Student: Our target is holo-ACP synthase from a Bacillota bacterium, the enzyme that attaches the phosphopantetheine arm to acyl carrier protein; the sequence may be one domain of it. Target sequence: MILGIGTDLVELKRIVQVGEDALASKILTFSERAIYEKKKKKSEFLGGRFAAKEAISKAFGTGIGRFIAFQDIEILPNELGQPVVSIASIVWEKTERKPATIHLTITHSHEYAVAFAILEQRVWNE
The binder is a nanobody, and this is its starting sequence: QVQLQESGGGLVQAGGSLRLSCAASGSTSSITEMGWYRQAPGKQREFVAISHRGETLYAGSVKGRFTISRDNAKNTVYLQMNSLEPEDTAVYYCNVRQSGRQYWGQGTQVTVSA

Here is the predicted structure of the unmutated complex.
Amino acid sequence: MILGIGTDLVELKRIVQVGEDALASKILTFSERAIYEKKKKKSEFLGGRFAAKEAISKAFGTGIGRFIAFQDIEILPNELGQPVVSIASIVWEKTERKPATIHLTITHSHEYAVAFAILEQRVWNE
Amino acid sequence: QVQLQESGGGLVQAGGSLRLSCAASGSTSSITEMGWYRQAPGKQREFVAISHRGETLYAGSVKGRFTISRDNAKNTVYLQMNSLEPEDTAVYYCNVRQSGRQYWGQGTQVTVSA
């Protein structure tokens, strides 16, 4: 069952204007920061993660704030390089939800990053 | 990888206290969340307490009686359990989140006699 969807669009020039390292400190987890430090196109990575975390928060229906913070959301590549979303357990307990699946896709142009997220509840109570 | 070692369980009379410990070892610098869950016989595992980036949250049934704390220098999370009731009888599991994955301890038995 789909519980929510969200999307967000981010202008990469704004990421540069805000300051990449300052924004990284606010929105990235420790493990995401390690990946960020190795990136050649830092603003593209950071814009993608910002858009993704905003989109996820919209799929929850809360936005970023009291119930879900940027660092409650962790997006790491699997062995195939696909983004895998992990949500801190405290978020599920604060929202009184059973843990659910988040589907995420991120795309870029040279000027923008866009993300779409779907929050899906598994039906079988596993 | 992270390895978890729980301790501090046992048998206690109703109204008594216990303190559970869970030490994390291995690569611990990326641990974001530590917490406690419990599973009573014939029941599903349930949330007890979570500590995440300085925020704490408790299940309603234990709020005011249980306290979670962390020692970051030792990579250890504690659960102080006061005013124990027979309904608190369960296997208590330590949980940590690191690098998008959850790790569970082996569990420690807490038995509260009437």
């Amino acid at each position: 069952m789909i519980l929510g969807i969200g999307t967000d669009l981010v202008e990469l020039k704004r990421i540069v204007q805000v300051g990449e390292d300052a924004l990284a400190s606010k929105i990235l987890t420790f493990s995401e920061r390690a990946i960020y430090e190795k990136k050649k196109k830092k603003s593209e990575f950071l814009g993608g993660r910002f858009a993704a975390k905003e989109a996820i928060s919209k799929a929850f229906g809360t936005g970023i704030g009291r119930f879900i913070a940027f660092q409650d959301i962790e997006i790491l590549p699997n062995e195939l390089g696909q983004p895998v979303v992990s949500i801190a357990s405290i978020v599920w307990e604060k929202t009184e939800r059973k843990p659910a699946t988040i589907h995420l896709t991120i795309t870029h142009s040279h000027e923008y990053a866009v993300a779409f997220a779907i929050l899906e509840q598994r039906v079988w109570n596993e | 990888q992270v390895q978890l070692q729980e301790s501090g369980g046992g048998l206690v009379q109703a109204g008594g206290s216990l303190r559970l410990s869970c030490a994390a070892s291995g690569s611990t610098s990326s641990i974001t969340e530590m917490g406690w869950y419990r599973q009573a016989p014939g029941k599903q595992r349930e949330f007890v307490a979570i500590s995440h980036r300085g925020e704490t949250l408790y299940a309603g049934s234990v709020k005011g009686r249980f306290t979670i704390s962390r020692d970051n220098a030792k990579n250890t999370v504690y659960l102080q359990m006061n005013s124990l009731e027979p309904e608190d009888t369960a296997v208590y599991y330590c949980n940590v989140r690191q690098s998008g994955r959850q790790y569970w301890g082996q569990g420690t038995q807490v038995t509260v006699s009437a």
What part of the target does it sit on?

Tutor: Every pose and every effect on binding we discuss is computed by a structure prediction model that scores the interface; none is measured. Numbering runs sequentially along each chain. In the starting model, the binder covers a patch with three parts. One is the target's stretch from S86 to K94: small S86, A88 and S89, greasy I90, then charged E93 and K94. The second is Q71, D72 and E74, a mostly acidic edge. The third is the pair F30 and S31.

On the binder, CDR1 places S29 and S30 against the target's F30, while E33 hydrogen-bonds to S89 and to the backbone of S89 and I90. In CDR2, I50 and L57 pack on I90, H52 hydrogen-bonds to D72, R53 to Q71, and E55 forms a salt bridge with K94. Framework F47 rests on E93. In CDR3, R97 hydrogen-bonds to S86, S89 and the backbone of I87, S99 to S31, and the backbone of G100 to E74. This is our first template.

Student: Start in CDR1. True or false: S30D would boost the binder's predicted affinity for the target.

Tutor: False; predicted affinity stays level, so the template is unchanged. S30 packs on the target's F30, and D30 still does. The aspartate adds a hydrogen bond to the target's S31 but also brings its negative charge close to E74, which is negative too. Perhaps the gain and the repulsion offset each other.

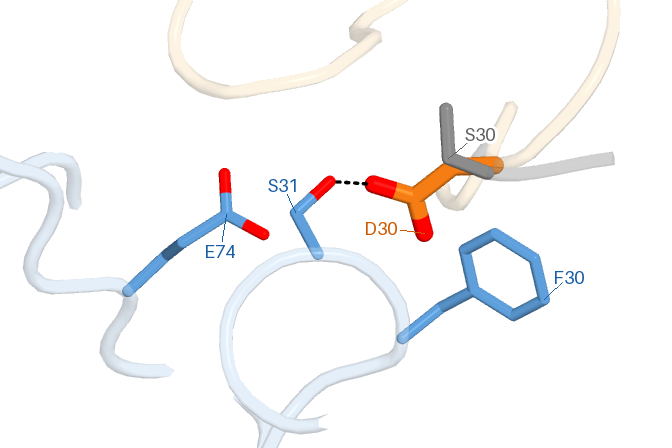
S30D in CDR1, with the old side chain in gray, the new one in orange and target residues F30, S31 and E74 in blue. Here and below, any dashes link polar atoms that lie close in one sampled model; the text goes by what most predictions agree on, which may be fewer bonds.

Student: I need a binder at least as good as the template. Does the S30G mutant clear that bar?

Tutor: Yes, and it is predicted to surpass it, so S30G is carried forward into a new template. The contacts don't explain why: S30 packs on the target's F30, whereas G30, with no side chain beyond a hydrogen, makes only slight contact with F30 and S31. All we can say is that the model favors less bulk here.

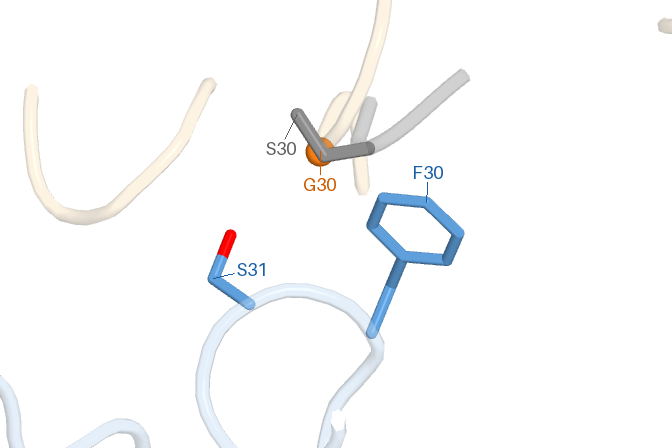
S30G in CDR1, shown with target residues F30 and S31.

Student: Now CDR3. How would you characterise the impact of R97K on the bound state?

Tutor: The bound state is predicted to be destabilised, and the template keeps its arginine. R97 hydrogen-bonds to the target's S86, S89 and the backbone of I87, and packs on A88. K97 keeps the bonds to S89 and the I87 backbone but loses S86 and the packing on A88. Both side chains are positive, so the likely cost is arginine's greater capacity for hydrogen bonding.

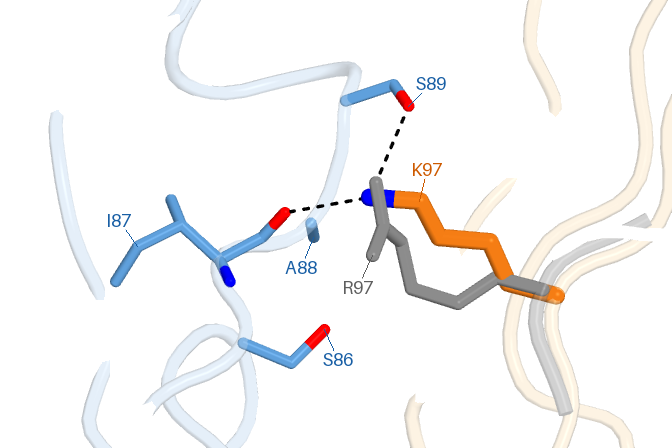
R97K in CDR3, shown with target residues S86, I87, A88 and S89.

Student: Would S29P, in CDR1, be a step backward for this binder?

Tutor: No, the prediction is more like standing still, and the template doesn't change. S29 packs on the target's F30, and P29 does the same. With that one contact preserved, a level result is unsurprising.

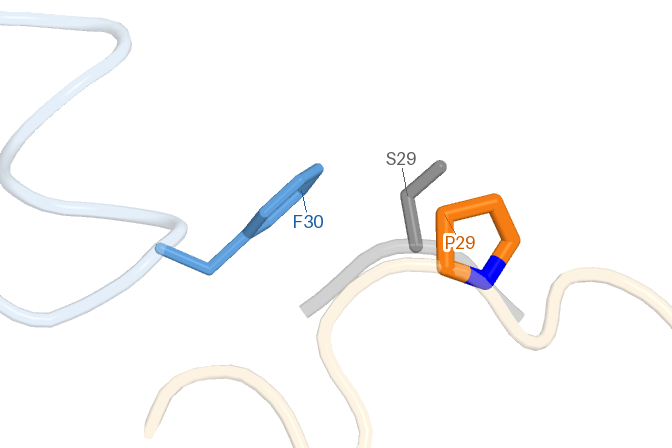
S29P in CDR1, shown with target residue F30.

Student: Is the L57N mutant, altered in CDR2, predicted to be the better binder here?

Tutor: No, it is predicted to be far worse, so L57 stays in the template. L57 packs on the target's I90, E93 and K94; N57 touches only I90. The binder's R97 also loses its hydrogen bond to S86 and its packing on A88. A polar amide is probably a poor substitute for a greasy side chain against I90.

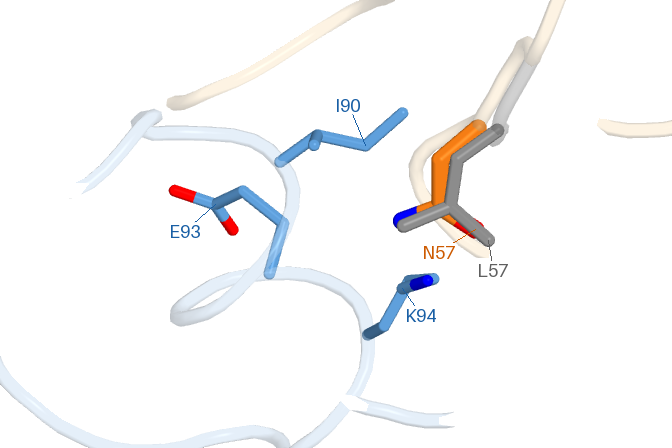
L57N in CDR2, shown with target residues I90, E93 and K94.

Student: True or false: Q102T, near the end of CDR3, would boost the binder's predicted affinity.

Tutor: False; predicted affinity goes down, and the template holds. Q102 only grazes the target's S89, and the shorter T102 has no lasting contact at all. In the same model, the binder's R97 gives up its hydrogen bond to S89. The loss of reach may matter, though the direct contact was small to begin with.

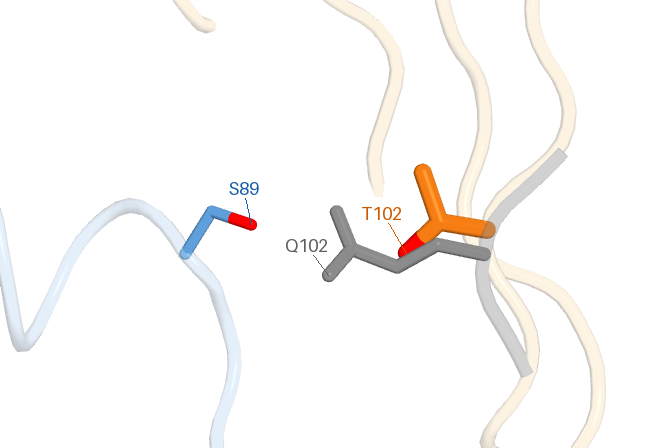
Q102T in CDR3, shown with target residue S89.

Student: Next, a double mutant: G30S in CDR1 with S99L in CDR3. Does it match the template or better it?

Tutor: No, it is predicted to fall far short, and the template stands. S30 now hydrogen-bonds to the target's S31, but S99 gives up its own bond to S31, and L99 packs on L76 instead. The binder's S29 also loses its packing on F30. G30S merely restores the starting residue, so much of the drop probably comes from S99L, where a greasy side chain replaces a small polar one.

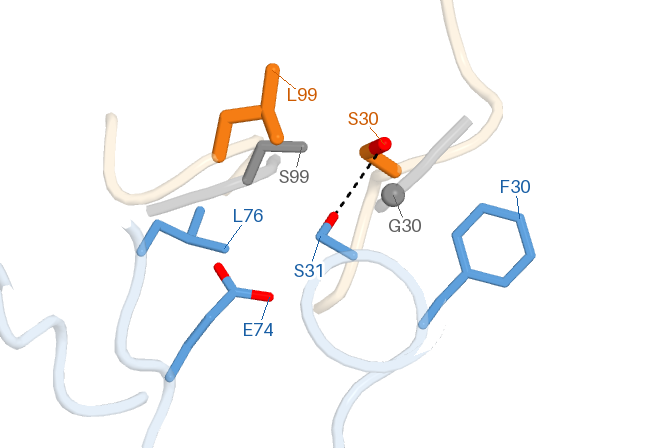
G30S and S99L, shown with target residues F30, S31, E74 and L76.

Student: How would you characterise the impact of I50R plus H52R, both in CDR2, on the bound state?

Tutor: The bound state is predicted to be strongly destabilised, so neither replacement is kept. In the template, I50 packs on the target's S89 and I90, while H52 hydrogen-bonds to D72 and packs on A88 and I90. The mutant's pose is too uncertain to read new contacts from. A likely problem is placing a long, charged side chain where I50 made greasy contact, but the pair doesn't separate the two effects.

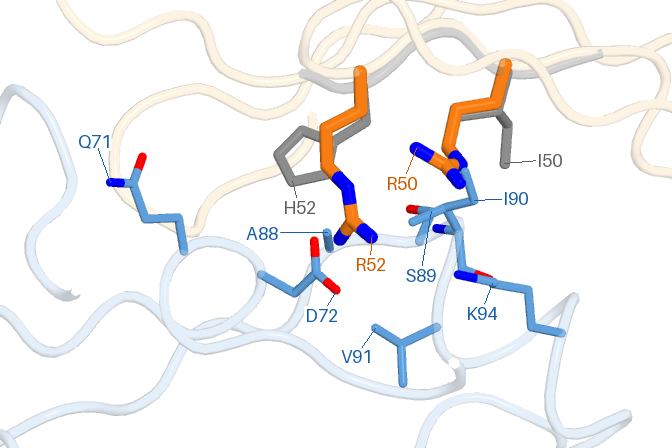
I50R and H52R laid onto the earlier design's pose, shown with target residues Q71, D72, A88, S89, I90, V91 and K94.

Student: Would G30S together with G100K, in CDR1 and CDR3, be a step backward?

Tutor: Yes, predicted binding worsens greatly, and the template remains. S30 packs on the target's F30, but S29 no longer does. At the other site, the backbone hydrogen bond from G100 to E74 is gone, and K100 only skims E74, P77 and S86. The binder's S99 switches its hydrogen bond from S31 to E74, and R97 loses its bond to S86. As G30S only restores the starting serine, G100K probably carries much of the cost, perhaps through its bulk.

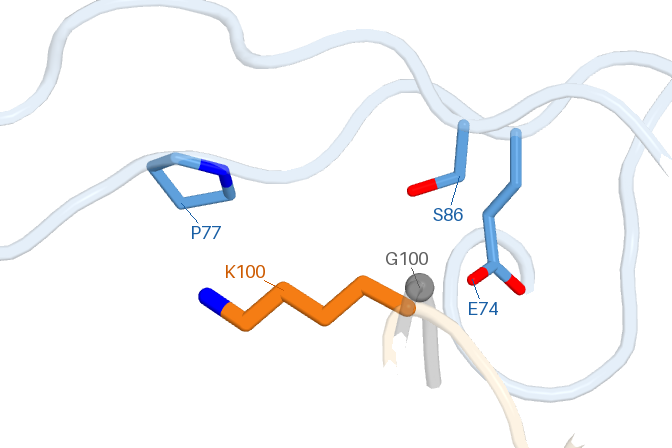
G100K in CDR3, from the mutant that also carries G30S, shown with target residues E74, P77 and S86.

Student: Is the mutant with I50L and L57V, both in CDR2, predicted to be the better binder here?

Tutor: No, it is predicted to be comparable, so the template is left as it is. L50 still packs on the target's S89 and I90 and adds E93. V57 keeps all of L57's packing, on I90, E93 and K94. Both replacements trade one greasy, branched side chain for another, which probably explains why so little changes.

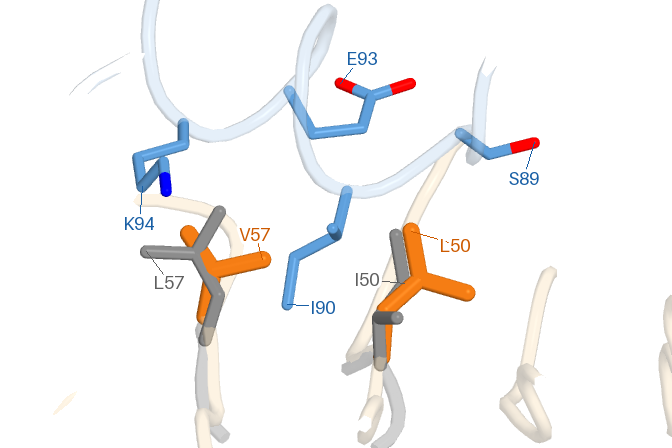
I50L and L57V in CDR2, shown with target residues S89, I90, E93 and K94.

Student: True or false: I50F in CDR2 plus R97T in CDR3 would boost the binder's predicted affinity.

Tutor: False; predicted affinity drops sharply, and the template is retained. The model is not sure of this mutant's pose, so only the template's contacts can guide us: I50 on the target's S89 and I90, and R97 hydrogen-bonding to S86, S89 and the I87 backbone. T97 is short and uncharged, so it probably can't replace what the arginine does. How much F50 adds to the damage is unresolved.

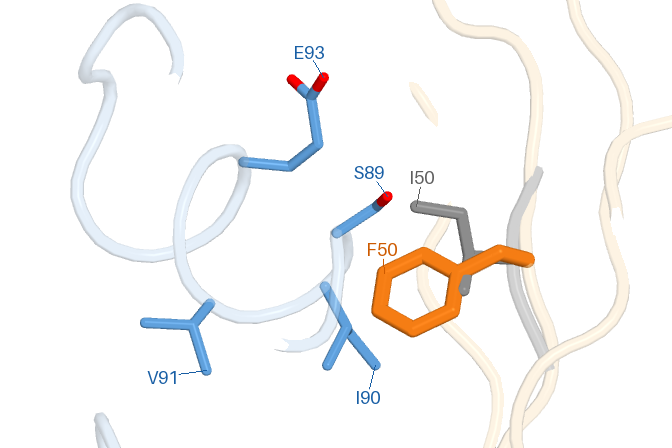
I50F, from the mutant that also carries R97T, laid onto the earlier design's pose with target residues S89, I90, V91 and E93.

Student: I still want a binder at least as good as the template. Do T32Y in CDR1 and I50V in CDR2 get there together?

Tutor: No, the pair is predicted to fall far short, and the template carries on. T32 makes only marginal contact with the target's E74, whereas Y32 packs on A88. V50 keeps I90 but loses S89. H52 gains packing on D72, yet R97 loses its packing on A88 and its hydrogen bond to S86. Perhaps the large tyrosine crowds R97 away from A88, though the pair can't confirm it.

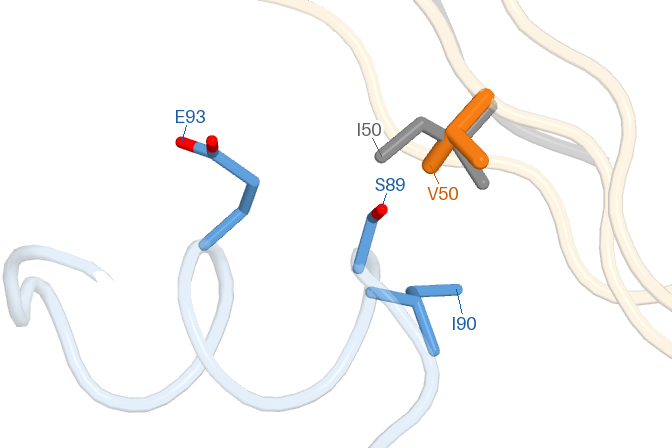
I50V, from the mutant that also carries T32Y, shown with target residues S89, I90 and E93.

Student: How would you characterise the impact of E33Y in CDR1 with E55D in CDR2 on the bound state?

Tutor: The bound state is predicted to be strongly destabilised, so both glutamates stay. The mutant has no reliable pose. In the template, E33 hydrogen-bonds to the target's S89 and to the backbone of S89 and I90, while E55 packs on I90 and K94 and forms a salt bridge with K94. Tyrosine lacks glutamate's charge, and aspartate keeps the charge but is shorter. Either change could hurt, and nothing here separates them.

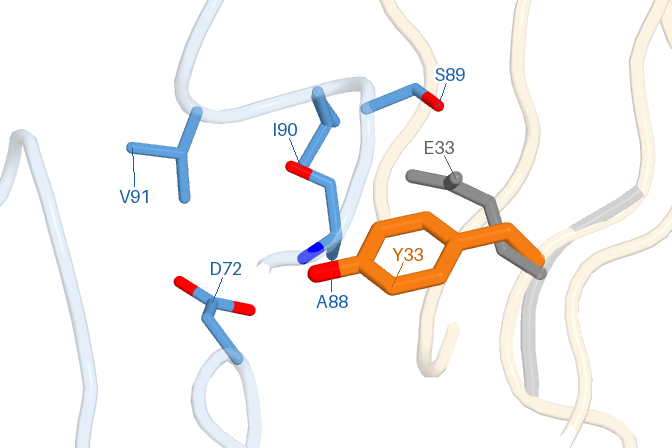
E33Y, from the mutant that also carries E55D, laid onto the earlier design's pose with target residues D72, A88, S89, I90 and V91.

Student: Would S29W plus T32K, both in CDR1, be a step backward?

Tutor: Yes, predicted binding worsens greatly, and the template is untouched. W29 still packs on the target's F30, as S29 does. K32 finds no stable contact, despite being a positive charge in place of a residue that brushed against E74. Q102 gains a hydrogen bond to S89, while R97 loses the one to the I87 backbone. Those modest shifts don't fully account for so large a drop.

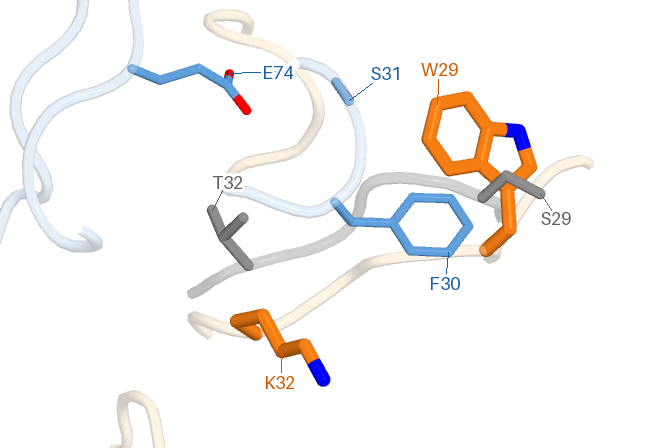
S29W and T32K in CDR1, shown with target residues F30, S31 and E74.

Student: Is the mutant with R97W and S99Q, both in CDR3, predicted to be the better binder?

Tutor: No, it is predicted to be far worse, and the template survives. The pose is again too uncertain to interpret. What is at stake is R97's set of hydrogen bonds to the target's S86, S89 and I87 backbone, plus S99's bond to S31. Tryptophan has no positive charge and is a poor mimic of arginine, which may be a large part of the trouble; the share due to S99Q is unknown.

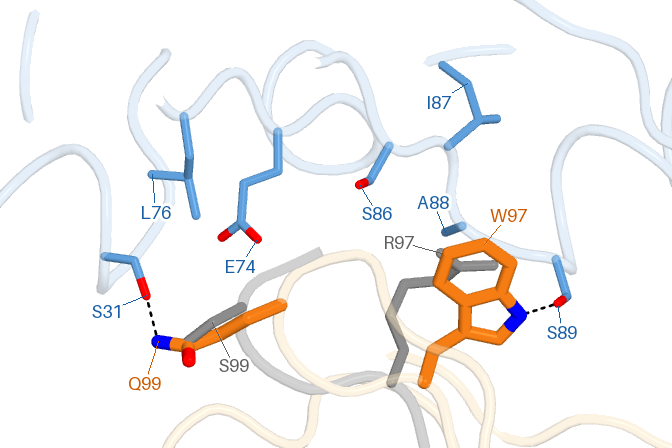
R97W and S99Q in CDR3, shown with target residues S31, E74, L76, S86, I87, A88 and S89.

Student: True or false: H52I in CDR2 with S99T in CDR3 would boost the binder's predicted affinity.

Tutor: False; predicted affinity falls steeply, so the template persists. No trustworthy pose emerges. H52 hydrogen-bonds to the target's D72 and packs on A88 and I90; isoleucine could still pack, but its side chain can't hydrogen-bond. S99T keeps a hydroxyl and adds a little bulk, so H52I looks like the more drastic change, though that is only an inference.

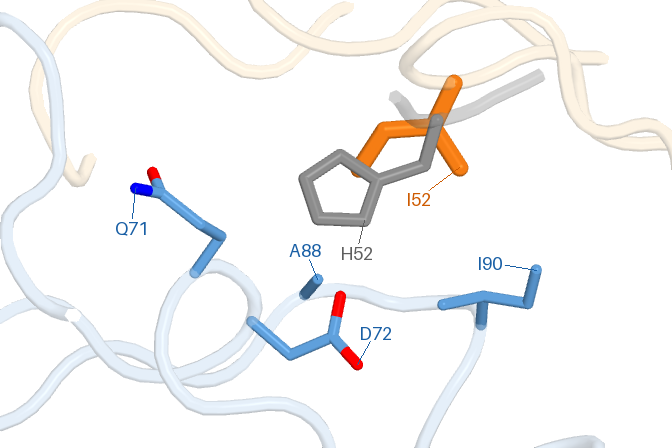
H52I, from the mutant that also carries S99T, shown with target residues Q71, D72, A88 and I90.

Student: Does the mutant with S29Y in CDR1 and G100M in CDR3 clear the template's bar?

Tutor: No, it is predicted to fall short, and the template stays put. Y29 still packs on the target's F30. M100 gains broad packing, on L76, V84, V85 and S86, but the backbone hydrogen bond from G100 to E74 disappears, even as S99 picks up one to E74. The added greasy contact apparently doesn't compensate, though the pair leaves S29Y's part open.

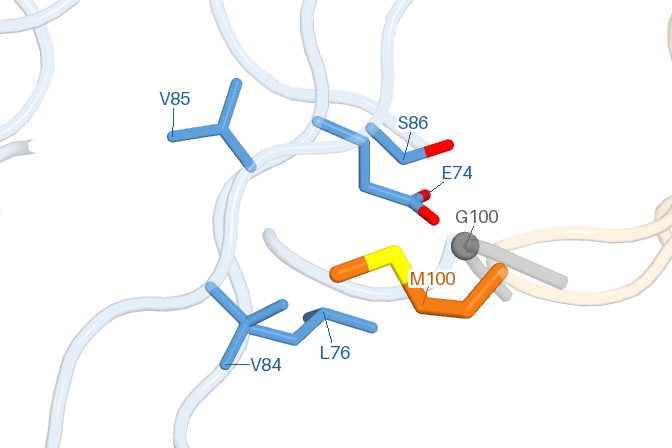
G100M, from the mutant that also carries S29Y, shown with target residues E74, L76, V84, V85 and S86.

Student: How would you characterise the impact of R97K combined with Q102F, both in CDR3, on the bound state?

Tutor: The bound state is predicted to be strongly stabilised, and both replacements enter a new template. K97 gives up R97's hydrogen bonds to the target's S89 and I87 backbone, but forms a salt bridge with E74, bonds to S86 and packs on S86 and A88. F102 only lightly touches I87 and S89, and I50 gains packing on E93. R97K alone was predicted worse on this same template, so the benefit depends on Q102F being present. Whether Q102F would help alone is untested.

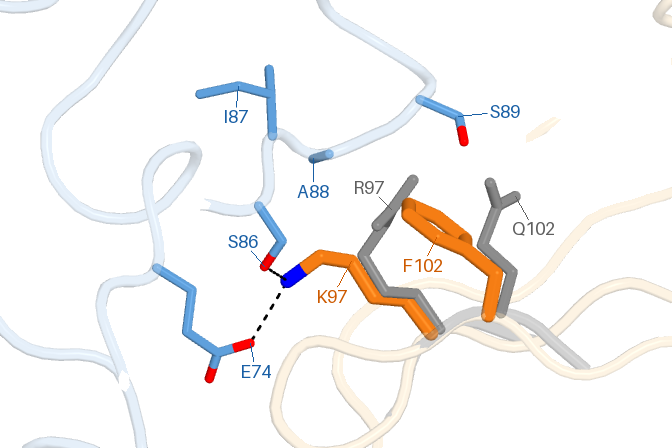
R97K and Q102F in CDR3, shown with target residues E74, S86, I87, A88 and S89.

Student: So which design finishes as the overall best?

Tutor: That last mutant: the starting nanobody with S30G, R97K and Q102F. It is predicted to bind far better than the start, with a confident modelled interface. Final sequence: QVQLQESGGGLVQAGGSLRLSCAASGSTSGITEMGWYRQAPGKQREFVAISHRGETLYAGSVKGRFTISRDNAKNTVYLQMNSLEPEDTAVYYCNVKQSGRFYWGQGTQVTVSA

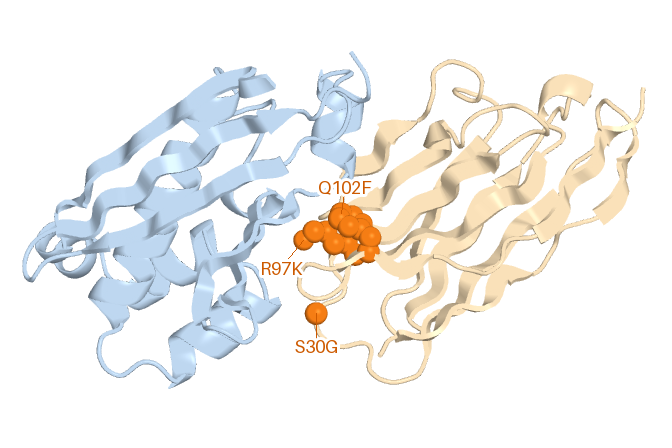
The whole final complex, with the target in pale blue, the binder in pale orange and the side chains that differ from the start as orange spheres.

Student: What, then, does this target want from a binder?

Tutor: The predictions favor greasy, branched side chains at 50 and 57, against the target's I90 and the neighbouring E93. Leucine and valine together hold level there, while asparagine at 57 is costly by itself. Arginine, phenylalanine and valine at 50 all appear in poor pairs, so their own effects are less certain.

Around that core, they favor polar and charged partners: E33 for S89 and the nearby backbone, E55 for K94, and H52 for D72. Each was replaced only alongside another residue, so the case for keeping them is suggestive.

Position 97 seems to want a positive charge facing S86 and E74, but the choice depends on 102: arginine is preferred beside Q102, while lysine excels beside F102. Threonine at 102 is unfavorable.

Small residues suit the edge near F30, S31 and E74. Glycine is favored at 30, S99 bonds to S31, and G100 offers its backbone to E74. Larger side chains at 99 and 100 appear only in losing pairs. Position 29 tolerates proline, but tryptophan and tyrosine bring no visible gain.

So the predictions advise against polar replacements at 57, bulk at 100, and loss of positive charge at 97. They also advise against judging 97 without 102. Whether any of these designs binds in reality remains unknown.